The target is the methicillin resistance regulatory protein MecI from Planctomycetota; the sequence shown may be one domain of it.

Target sequence: MTRKTNNRVELTKCEAEVMEVVWDRQCVTVNDVVDSIDRNLAYTTVLTTMRILEDKGIVARGEKIGRALTYTAKVSRDQVRAGMLRALTDQLFGGSARSLVLSLIQSEAVSIDDIEAVKHAAAQLDDGQRGL

Starting binder: SNSSKISKKELKKLLKKFAKIGAKISKKKDNSKEQKELLKKDIEVLAFFLGVDSDELEEFIKKEFSGFSAKALRIAIVLLAARIIIFN

This is the structural model for those sequences.
Amino acid sequence: MTRKTNNRVELTKCEAEVMEVVWDRQCVTVNDVVDSIDRNLAYTTVLTTMRILEDKGIVARGEKIGRALTYTAKVSRDQVRAGMLRALTDQLFGGSARSLVLSLIQSEAVSIDDIEAVKHAAAQLDDGQRGL
Amino acid sequence: SNSSKISKKELKKLLKKFAKIGAKISKKKDNSKEQKELLKKDIEVLAFFLGVDSDELEEFIKKEFSGFSAKALRIAIVLLAARIIIFN
Repeated sequence: MTRKTNNRVELTKCEAEVMEVVWDRQCVTVNDVVDSIDRNLAYTTVLTTMRILEDKGIVARGEKIGRALTYTAKVSRDQVRAGMLRALTDQLFGGSARSLVLSLIQSEAVSIDDIEAVKHAAAQLDDGQRGL
Repeated sequence: SNSSKISKKELKKLLKKFAKIGAKISKKKDNSKEQKELLKKDIEVLAFFLGVDSDELEEFIKKEFSGFSAKALRIAIVLLAARIIIFN
């Protein structure tokens, strides 16, 4: 039985803060994240958030450093961005990457001279949600 | 990899262009409670794309873009997020 995975990754504010540390450091313990986030988050809050991210398939456990579990990212920042954009496009442009791109061109935020880059980006936006 | 840094002036300029497009696309002003709640969530997504604090971004948008409906601003956010992906 094959299910199409809807890879529309949604991160809460806390999950996003944790993931920025994971992406920047590539391999972290919970204490590494606590020490890296600018605001004072409790260890247990970061631990719970990390477990939620693991359950979502966004991070994976790595090898221990001493007695501490490490975590690495399973999903890149760009994959999360693409998933978030796809979800917004579905809600506000009816899932039409074409309509989105045409609106960018009409706004002059993307020039006609960039057409091939725009066509490539639109094709990847349609494909970026598949977990094949 | 490095996140894109956009100046506050450039952000305001781009959002204003996109909010005008959002107003045209929405055809009707939609400032319902539901749309305002969804706007807050969309602002959190944009803050993630920009690498900025979401509460500060929300305050900025409320202050500088009060003349646009919530739905127009939501469309503007999608356009800006797409622009960032294309050119980042």

Every structure and every outcome described here was computed by a model, and no experiment has tested any of them.

The first step made two replacements in the binder, Phe49→Leu in helix 2 and Ser54→Leu in helix 3, and the pair ranked far lower than the starting design. Phe49 had packed on the target's Arg81 and Met84, while its backbone hydrogen-bonded to Arg81; Ser54 had only grazed the target's Lys13. The model could no longer place the variant with confidence, so there are no new contacts to read. One likely factor is that leucine is smaller than phenylalanine and has no aromatic ring. The starting design was kept.

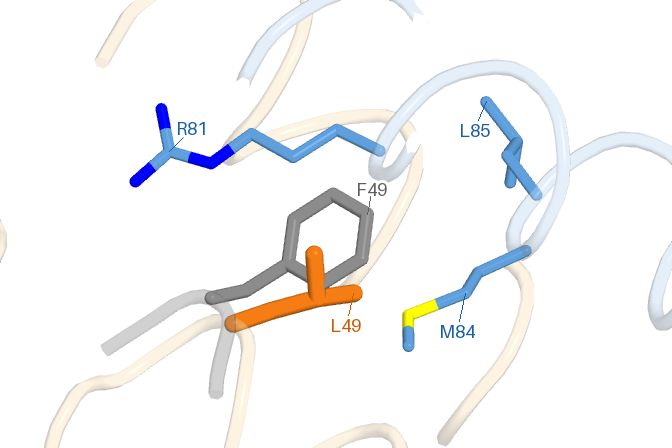
Close-up of Phe49→Leu, with the old side chain in gray, the new one in orange and the target's Arg81, Met84 and Leu85 in blue. Here and below, any dashes link polar atoms that lie close in one sampled model; the text counts only contacts that most of the models share.

Next came Lys33→Glu in helix 2 with Ala82→Val in helix 4, which together are expected to make a far weaker binder than the starting design. Lys33 had no steady contact with the target, whereas the binder's Ala82 packed on the target's Leu85 and Leu100. Again the model gave no trustworthy placement. Valine is bulkier than alanine and may have crowded that spot, though the charge reversal at position 33 was never tested separately. The starting design remained the best.

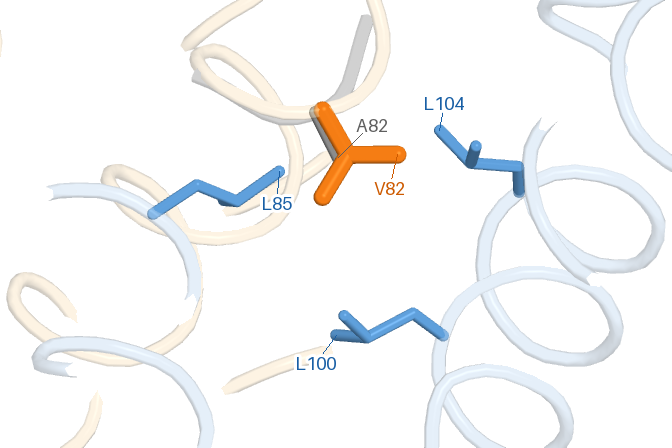
Close-up of Ala82→Val, with the target's Leu85, Leu100 and Leu104.

Phe49→Glu was then combined with Val78→Gln in helix 4, and the result ranked far below the starting design, which stayed in place. Val78 had packed on four nonpolar target residues, Leu88, Leu92, Phe93 and Leu100, and Phe49 on Arg81 and Met84. No reliable pose came back. Both replacements put a polar or charged side chain where a nonpolar one had been, which probably suits these surroundings poorly.

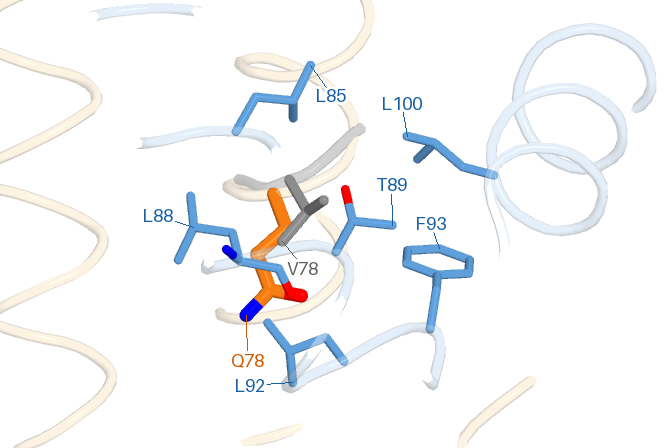
Close-up of Val78→Gln, the variant laid onto the earlier design's pose, with the target's Leu85, Leu88, Thr89, Leu92, Phe93 and Leu100.

Ser54→Val and Leu79→Val were tried together, and a far weaker binder is predicted. Leu79, in helix 4, had packed on the target's Phe93, Leu100 and Leu104; Ser54 had little contact to lose. The variant's position on the target could not be modelled with confidence. Valine is nonpolar like leucine but smaller, so it may have filled the space beside those residues less well. The starting design was still the one to build on.

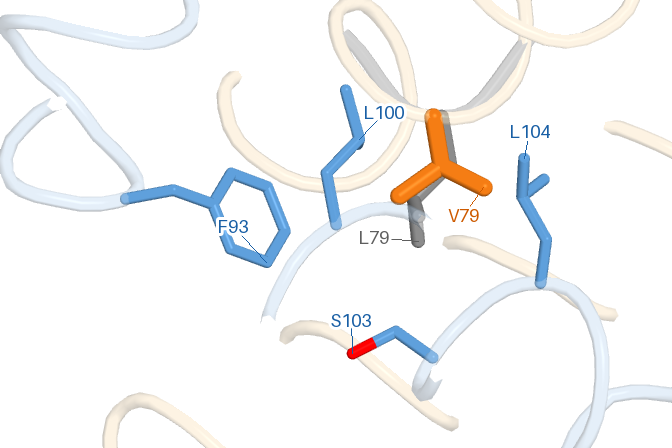
Close-up of Leu79→Val, the variant laid onto the earlier design's pose, with the target's Phe93, Leu100, Ser103 and Leu104.

The following step paired two helix 2 replacements, Asp42→Ala and Phe49→His, and ranked far lower than the starting design. Asp42 had packed on the target's Leu88, and Phe49 sat against Arg81 and Met84. With no dependable pose, neither new side chain can be assigned a contact. Histidine keeps an aromatic ring, but a smaller and more polar one, which may be a poor substitute for phenylalanine here. Nothing was carried forward.

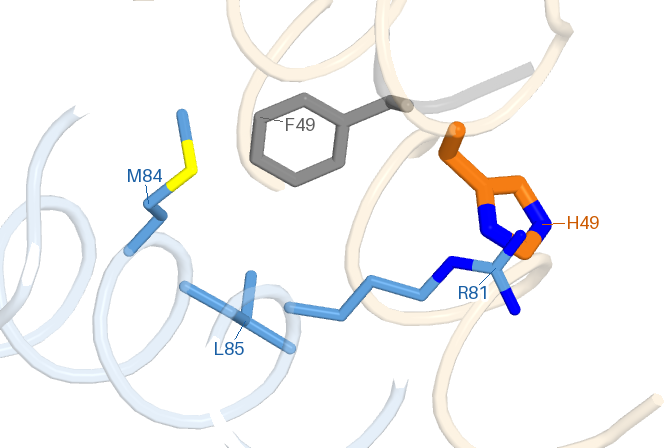
Close-up of Phe49→His, with the target's Arg81, Met84 and Leu85.

Two neighbors in helix 4 changed next, Val78→Tyr and Leu79→Met, and the variant is expected to bind far more weakly than the starting design. Between them, the original residues had packed on the target's Leu88, Leu92, Phe93, Leu100 and Leu104. The model lost its confident placement. Tyrosine is much larger than valine and carries a polar hydroxyl, a plausible problem in such nonpolar company. Methionine is nonpolar and close to leucine in size, so its part is harder to judge. The starting design stood.

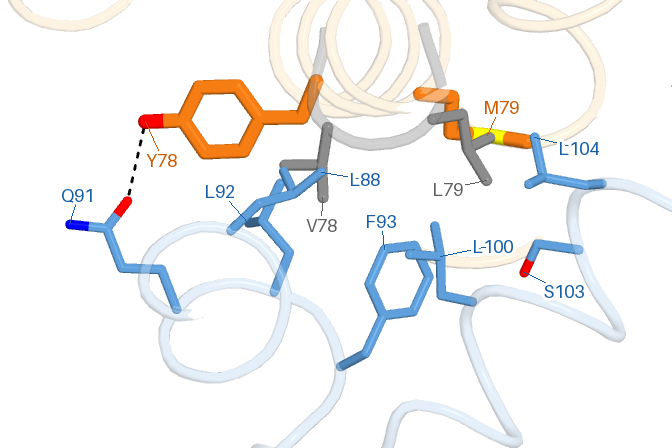
Close-up of Val78→Tyr and Leu79→Met, with the target's Leu88, Gln91, Leu92, Phe93, Leu100, Ser103 and Leu104.

Ile21→Ser in helix 1 and Phe49→Gln in helix 2 went in together, and the pair ranked far lower. Ile21 had packed on the target's Ser107, and Phe49 on Arg81 and Met84. As before, the prediction gave no pose worth interpreting. Both replacements traded nonpolar bulk for a polar side chain, which may have cost packing at two places at once. The starting design was retained.

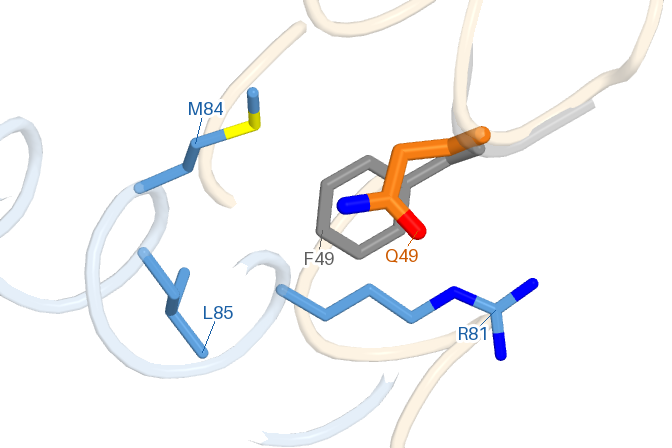
Close-up of Phe49→Gln, with the target's Arg81, Met84 and Leu85.

Phe18→Pro in helix 1 and Ile75→Val in helix 4 followed, and this variant too is predicted to be a far weaker binder than the starting design. Phe18 had packed on the target's Leu104 and Ala109, and Ile75 on Leu92 and Phe93. No confident placement survived. Proline fits poorly within a helix, so it may have disturbed helix 1 itself; the milder loss of size at position 75 cannot be separated from it. The starting design was unchanged.

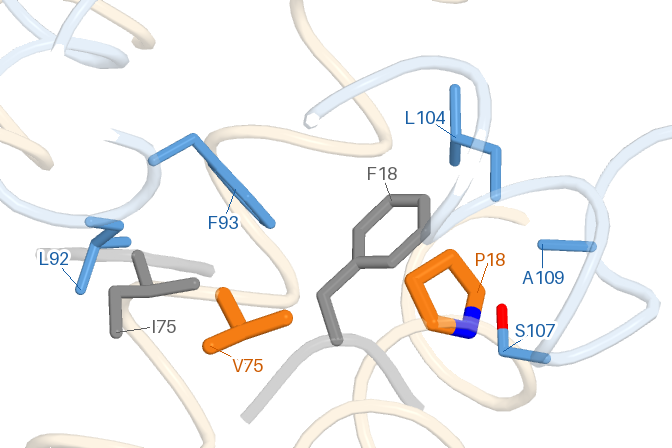
Close-up of Phe18→Pro and Ile75→Val, with the target's Leu92, Phe93, Leu104, Ser107 and Ala109.

Glu44→Asn, a single replacement in helix 2, ranked higher than the starting design and became the best design so far. Neither the glutamate nor the asparagine had a steady contact with the target. The replacement removed a negative charge, but the contacts do not explain why that should help.

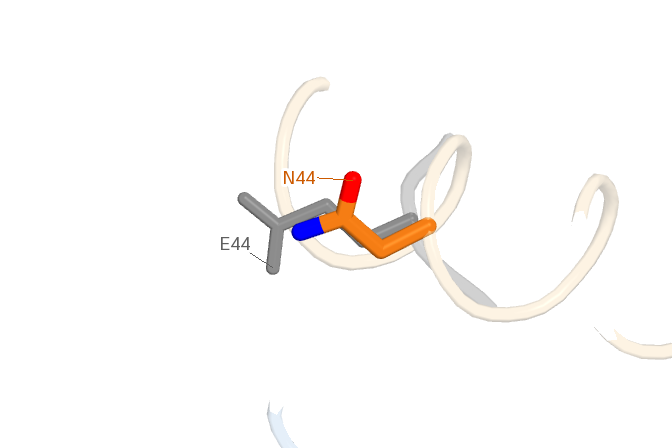
Close-up of Glu44→Asn, where no target residue is close enough to be drawn.

With Asn44 in place, Ile25→Leu in helix 1 was tried alone, and it ranked about level with the best design so far. Isoleucine had packed on the target's Phe93, and leucine did the same. The two side chains are equally nonpolar and equal in size, which probably accounts for the even result. The replacement was not carried forward.

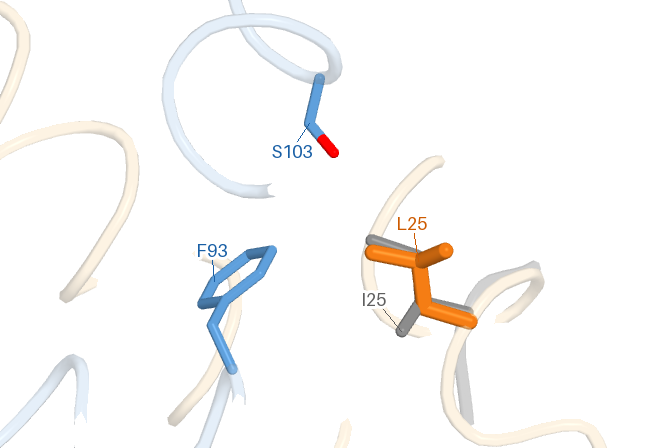
Close-up of Ile25→Leu, with the target's Phe93 and Ser103.

Phe48→Tyr in helix 2 and Ser54→Glu in helix 3 ranked far lower than the best design so far, this time with contacts to inspect. Phe48 had packed on the target's Trp23, Arg77, Val80, Arg81 and Met84; Tyr48 packed only on Ala16 and Met84 and hydrogen-bonded to Glu20. Glu54 packed on the target's Lys13, but the binder's Asp55 lost its salt bridge to that same lysine. The added hydroxyl may have bought one polar contact at the price of much nonpolar packing. The design with Asn44 stayed the best.

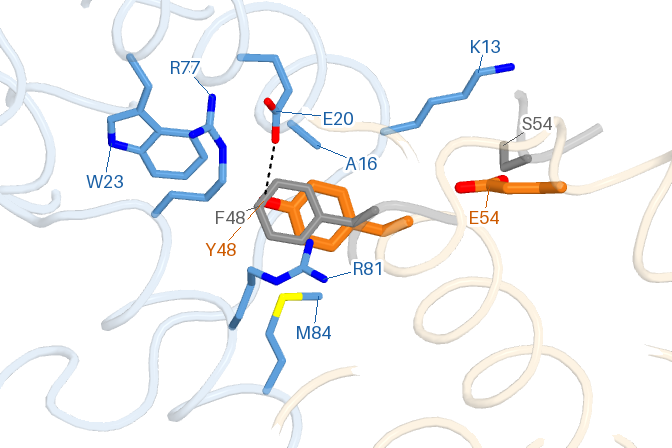
Close-up of Phe48→Tyr and Ser54→Glu, with the target's Lys13, Ala16, Glu20, Trp23, Arg77, Arg81 and Met84.

Leu79→Ile in helix 4 and Asn88→Phe in the loop at the end of the chain made a variant expected to bind far more weakly than the best design so far. Leu79 had packed on the target's Phe93, Leu100 and Leu104, but Ile79 reached only Leu104. Asn88 had lightly touched Asp78 and Arg81, and Phe88 held no steady contact. The whole binder also shifted, and the backbone hydrogen bond from Phe49 to Arg81 was lost. Isoleucine matches leucine in size and polarity, so its different branching may matter, but the pair leaves this open. Neither replacement was kept.

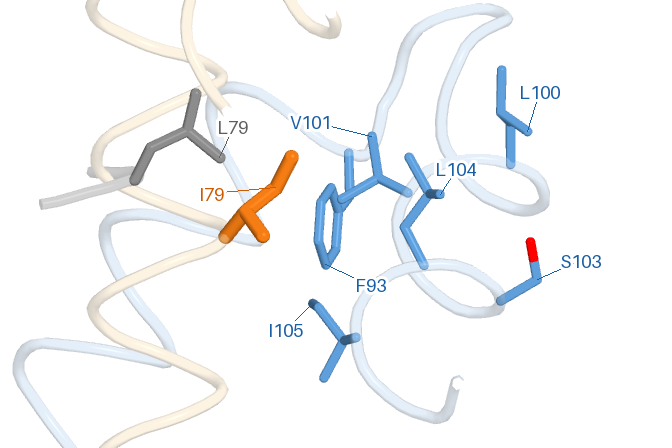
Close-up of Leu79→Ile, with the target's Phe93, Leu100, Val101, Ser103, Leu104 and Ile105.

Asp42→Glu in helix 2 was joined with Asn88→Val, and the variant ranked far lower. Glu42 still packed on the target's Leu88 and kept the negative charge, whereas Val88 lost the slight contact that asparagine had made. The pose moved, and helix 1 suffered: Phe18 came away from the target's Leu104 and Ala109, and Ile21 from Ser107. The local contacts do not show which replacement caused the shift. The best design so far was left as it was.

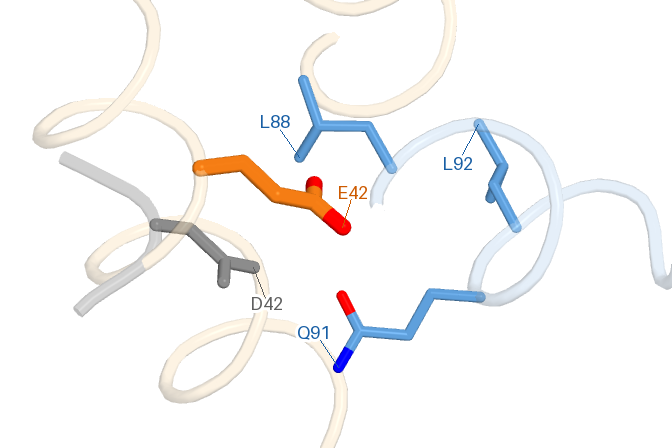
Close-up of Asp42→Glu, with the target's Leu88, Gln91 and Leu92.

Asp55→Tyr in helix 3 and Arg74→His in helix 4 came next, and the prediction is again a far weaker binder than the best design so far. Asp55 had formed a salt bridge with the target's Lys13, while Arg74 hydrogen-bonded to Gln91 and packed on Leu92. The variant had no confident pose. Tyrosine lacks the negative charge that pairs with the lysine, which may be part of the reason. The design with Asn44 held its place.

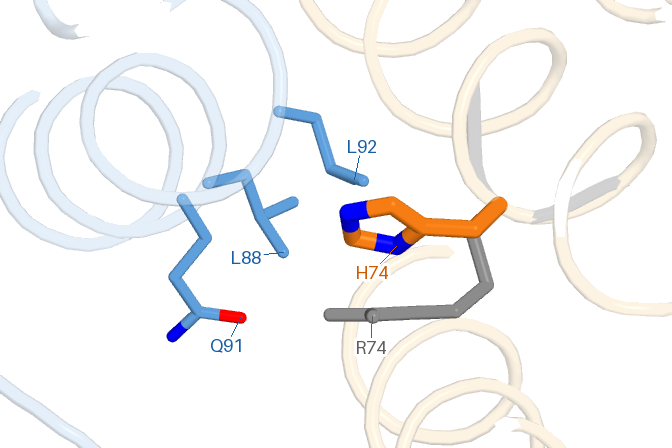
Close-up of Arg74→His, the variant laid onto the earlier design's pose, with the target's Leu88, Gln91 and Leu92.

Ala82→Gly, made alone in helix 4, ranked far lower than the best design so far. The alanine had packed on the target's Leu85 and Leu100, but the glycine only brushed Leu85 and Ala121. The pose shifted, and in helix 1 Phe18 and Ile25 lost their packing, though Ile21 gained some on Val110. Glycine has no side chain to fill the gap and makes helices more flexible, either of which could have contributed. The alanine stayed.

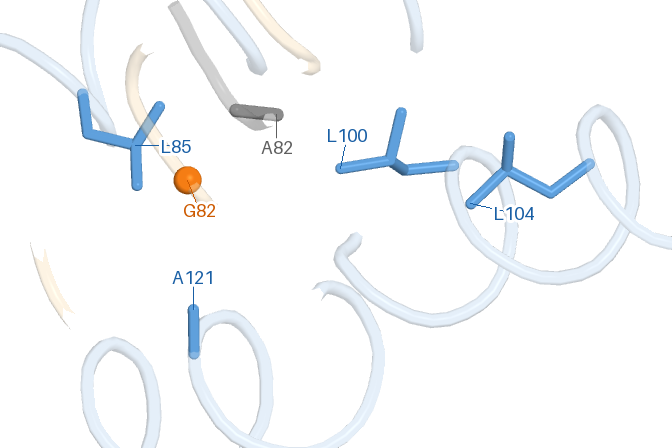
Close-up of Ala82→Gly, with the target's Leu85, Leu100, Leu104 and Ala121.

Lys36→Glu in helix 2 and Ile85→Tyr in helix 4 are together expected to make a stronger binder, and the pair was carried forward as the best design so far. Position 36 had no steady target contact before or after. Ile85 had packed on the target's Arg81 and Leu85; Tyr85 kept both and added the target's Ala82. The larger aromatic ring probably covers more of this surface, though the share due to Glu36 is unknown.

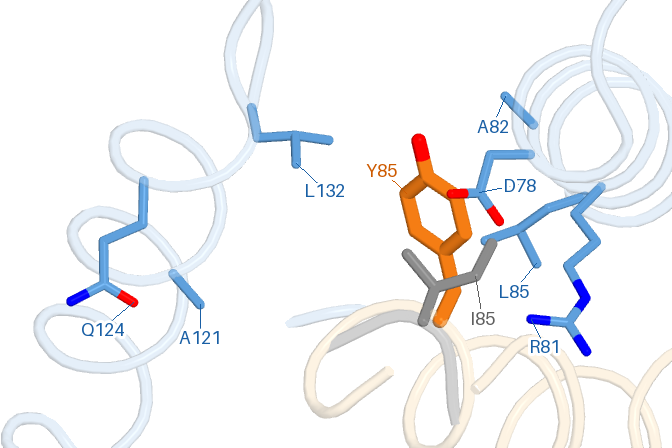
Close-up of Ile85→Tyr, with the target's Asp78, Arg81, Ala82, Leu85, Ala121, Gln124 and Leu132.

Two helix 1 replacements were added to that design, Phe18→Leu and Ile21→Tyr, and the result ranked higher, becoming the new best. Leu18 kept packing on the target's Ala109 but gave up Leu104 and Ser107. Tyr21 packed on Ser103, Gln106 and Ser107 and hydrogen-bonded to the first two, where Ile21 had met only Ser107. Nearby, the side chain of the binder's Lys17 gained a hydrogen bond to the backbone of Glu108. Some packing on Phe93 was lost. A tyrosine hydroxyl suits this polar patch, which may explain the gain, but the two replacements were not separated.

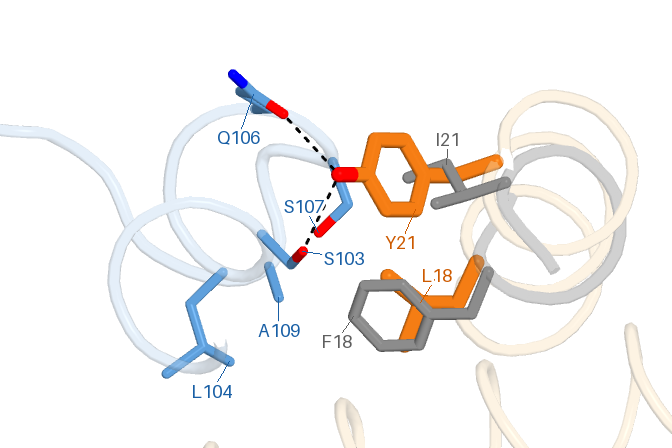
Close-up of Ile21→Tyr and Phe18→Leu, with the target's Ser103, Leu104, Gln106, Ser107 and Ala109.

Asp42→Lys in helix 2 and Phe87→Pro in helix 4 were then tried on this improved design, and they ranked far lower. Asp42 had only lightly touched the target's Leu88, Gln91 and Leu92, while Phe87 had packed on Val110 and Asp114. No confident pose remained. Proline lacks phenylalanine's aromatic ring and fits poorly in a helix, a likely handicap, but the charge reversal at position 42 may also have mattered. Both were dropped.

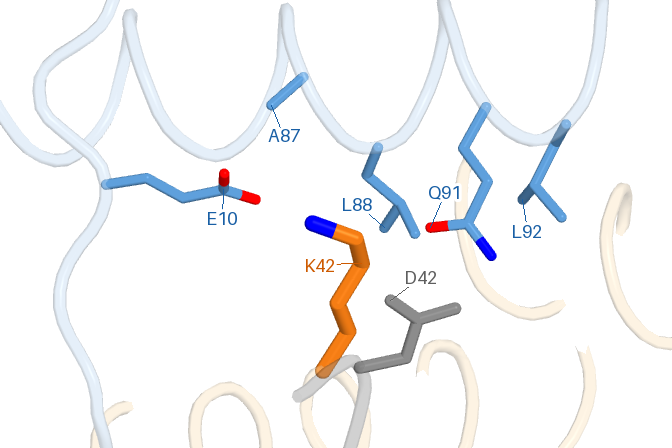
Close-up of Asp42→Lys, with the target's Glu10, Ala87, Leu88, Gln91 and Leu92.

The best design overall therefore carries Leu18, Tyr21, Glu36, Asn44 and Tyr85, and it is predicted to be a far stronger binder than the starting design.

Final binder: SNSSKISKKELKKLLKKLAKYGAKISKKKDNSKEQEELLKKDINVLAFFLGVDSDELEEFIKKEFSGFSAKALRIAIVLLAARIYIFN

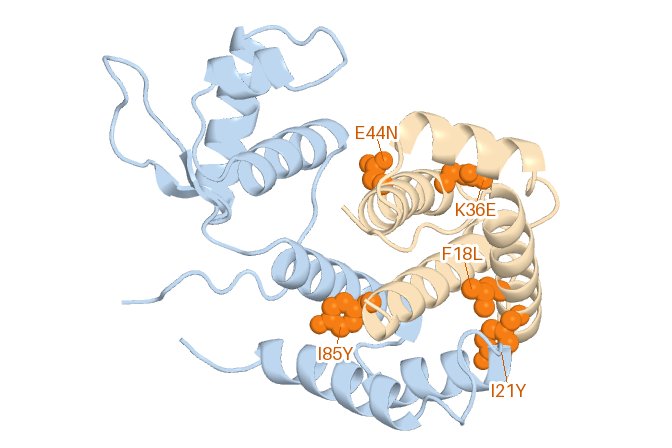
The whole final complex, with the target in pale blue, the binder in pale orange and the side chains that differ from the start shown as orange spheres.

The predictions favor a binder that lays a nonpolar face of helix 4 against the target's Leu85, Leu88, Leu92, Phe93, Leu100 and Leu104. Val78 and Leu79 serve there, and every replacement tried at either one ranked far lower, always alongside another change. Position 82 favors alanine: glycine alone was far worse, and valine was too, in a pair. Around the target's Arg81 and Met84, the modelled interface wants large aromatic side chains: Phe48, Phe49 and Tyr85. Leucine, glutamate, histidine and glutamine all failed to replace Phe49 in the predictions, though never on their own.

Near the target's Ser103 and Gln106, a tyrosine at position 21 is favored, since it can both pack and hydrogen-bond. Lys13 calls for negative charge, supplied by Asp53 and Asp55, and Glu10 is matched by the binder's Lys41. Arg74 is worth keeping for Gln91, and Phe87 for Val110 and Asp114.

What to avoid, on this evidence, is polar side chains at position 78, proline within helices 1 and 4, and casual changes at Asp42, where alanine, glutamate and lysine all appeared in much lower-ranked pairs. Glu44→Asn is a reminder that a replacement away from the interface can also raise the ranking, for reasons the contacts do not reveal. Most of the poor results came from pairs, so testing those replacements singly would show which positions are truly sensitive.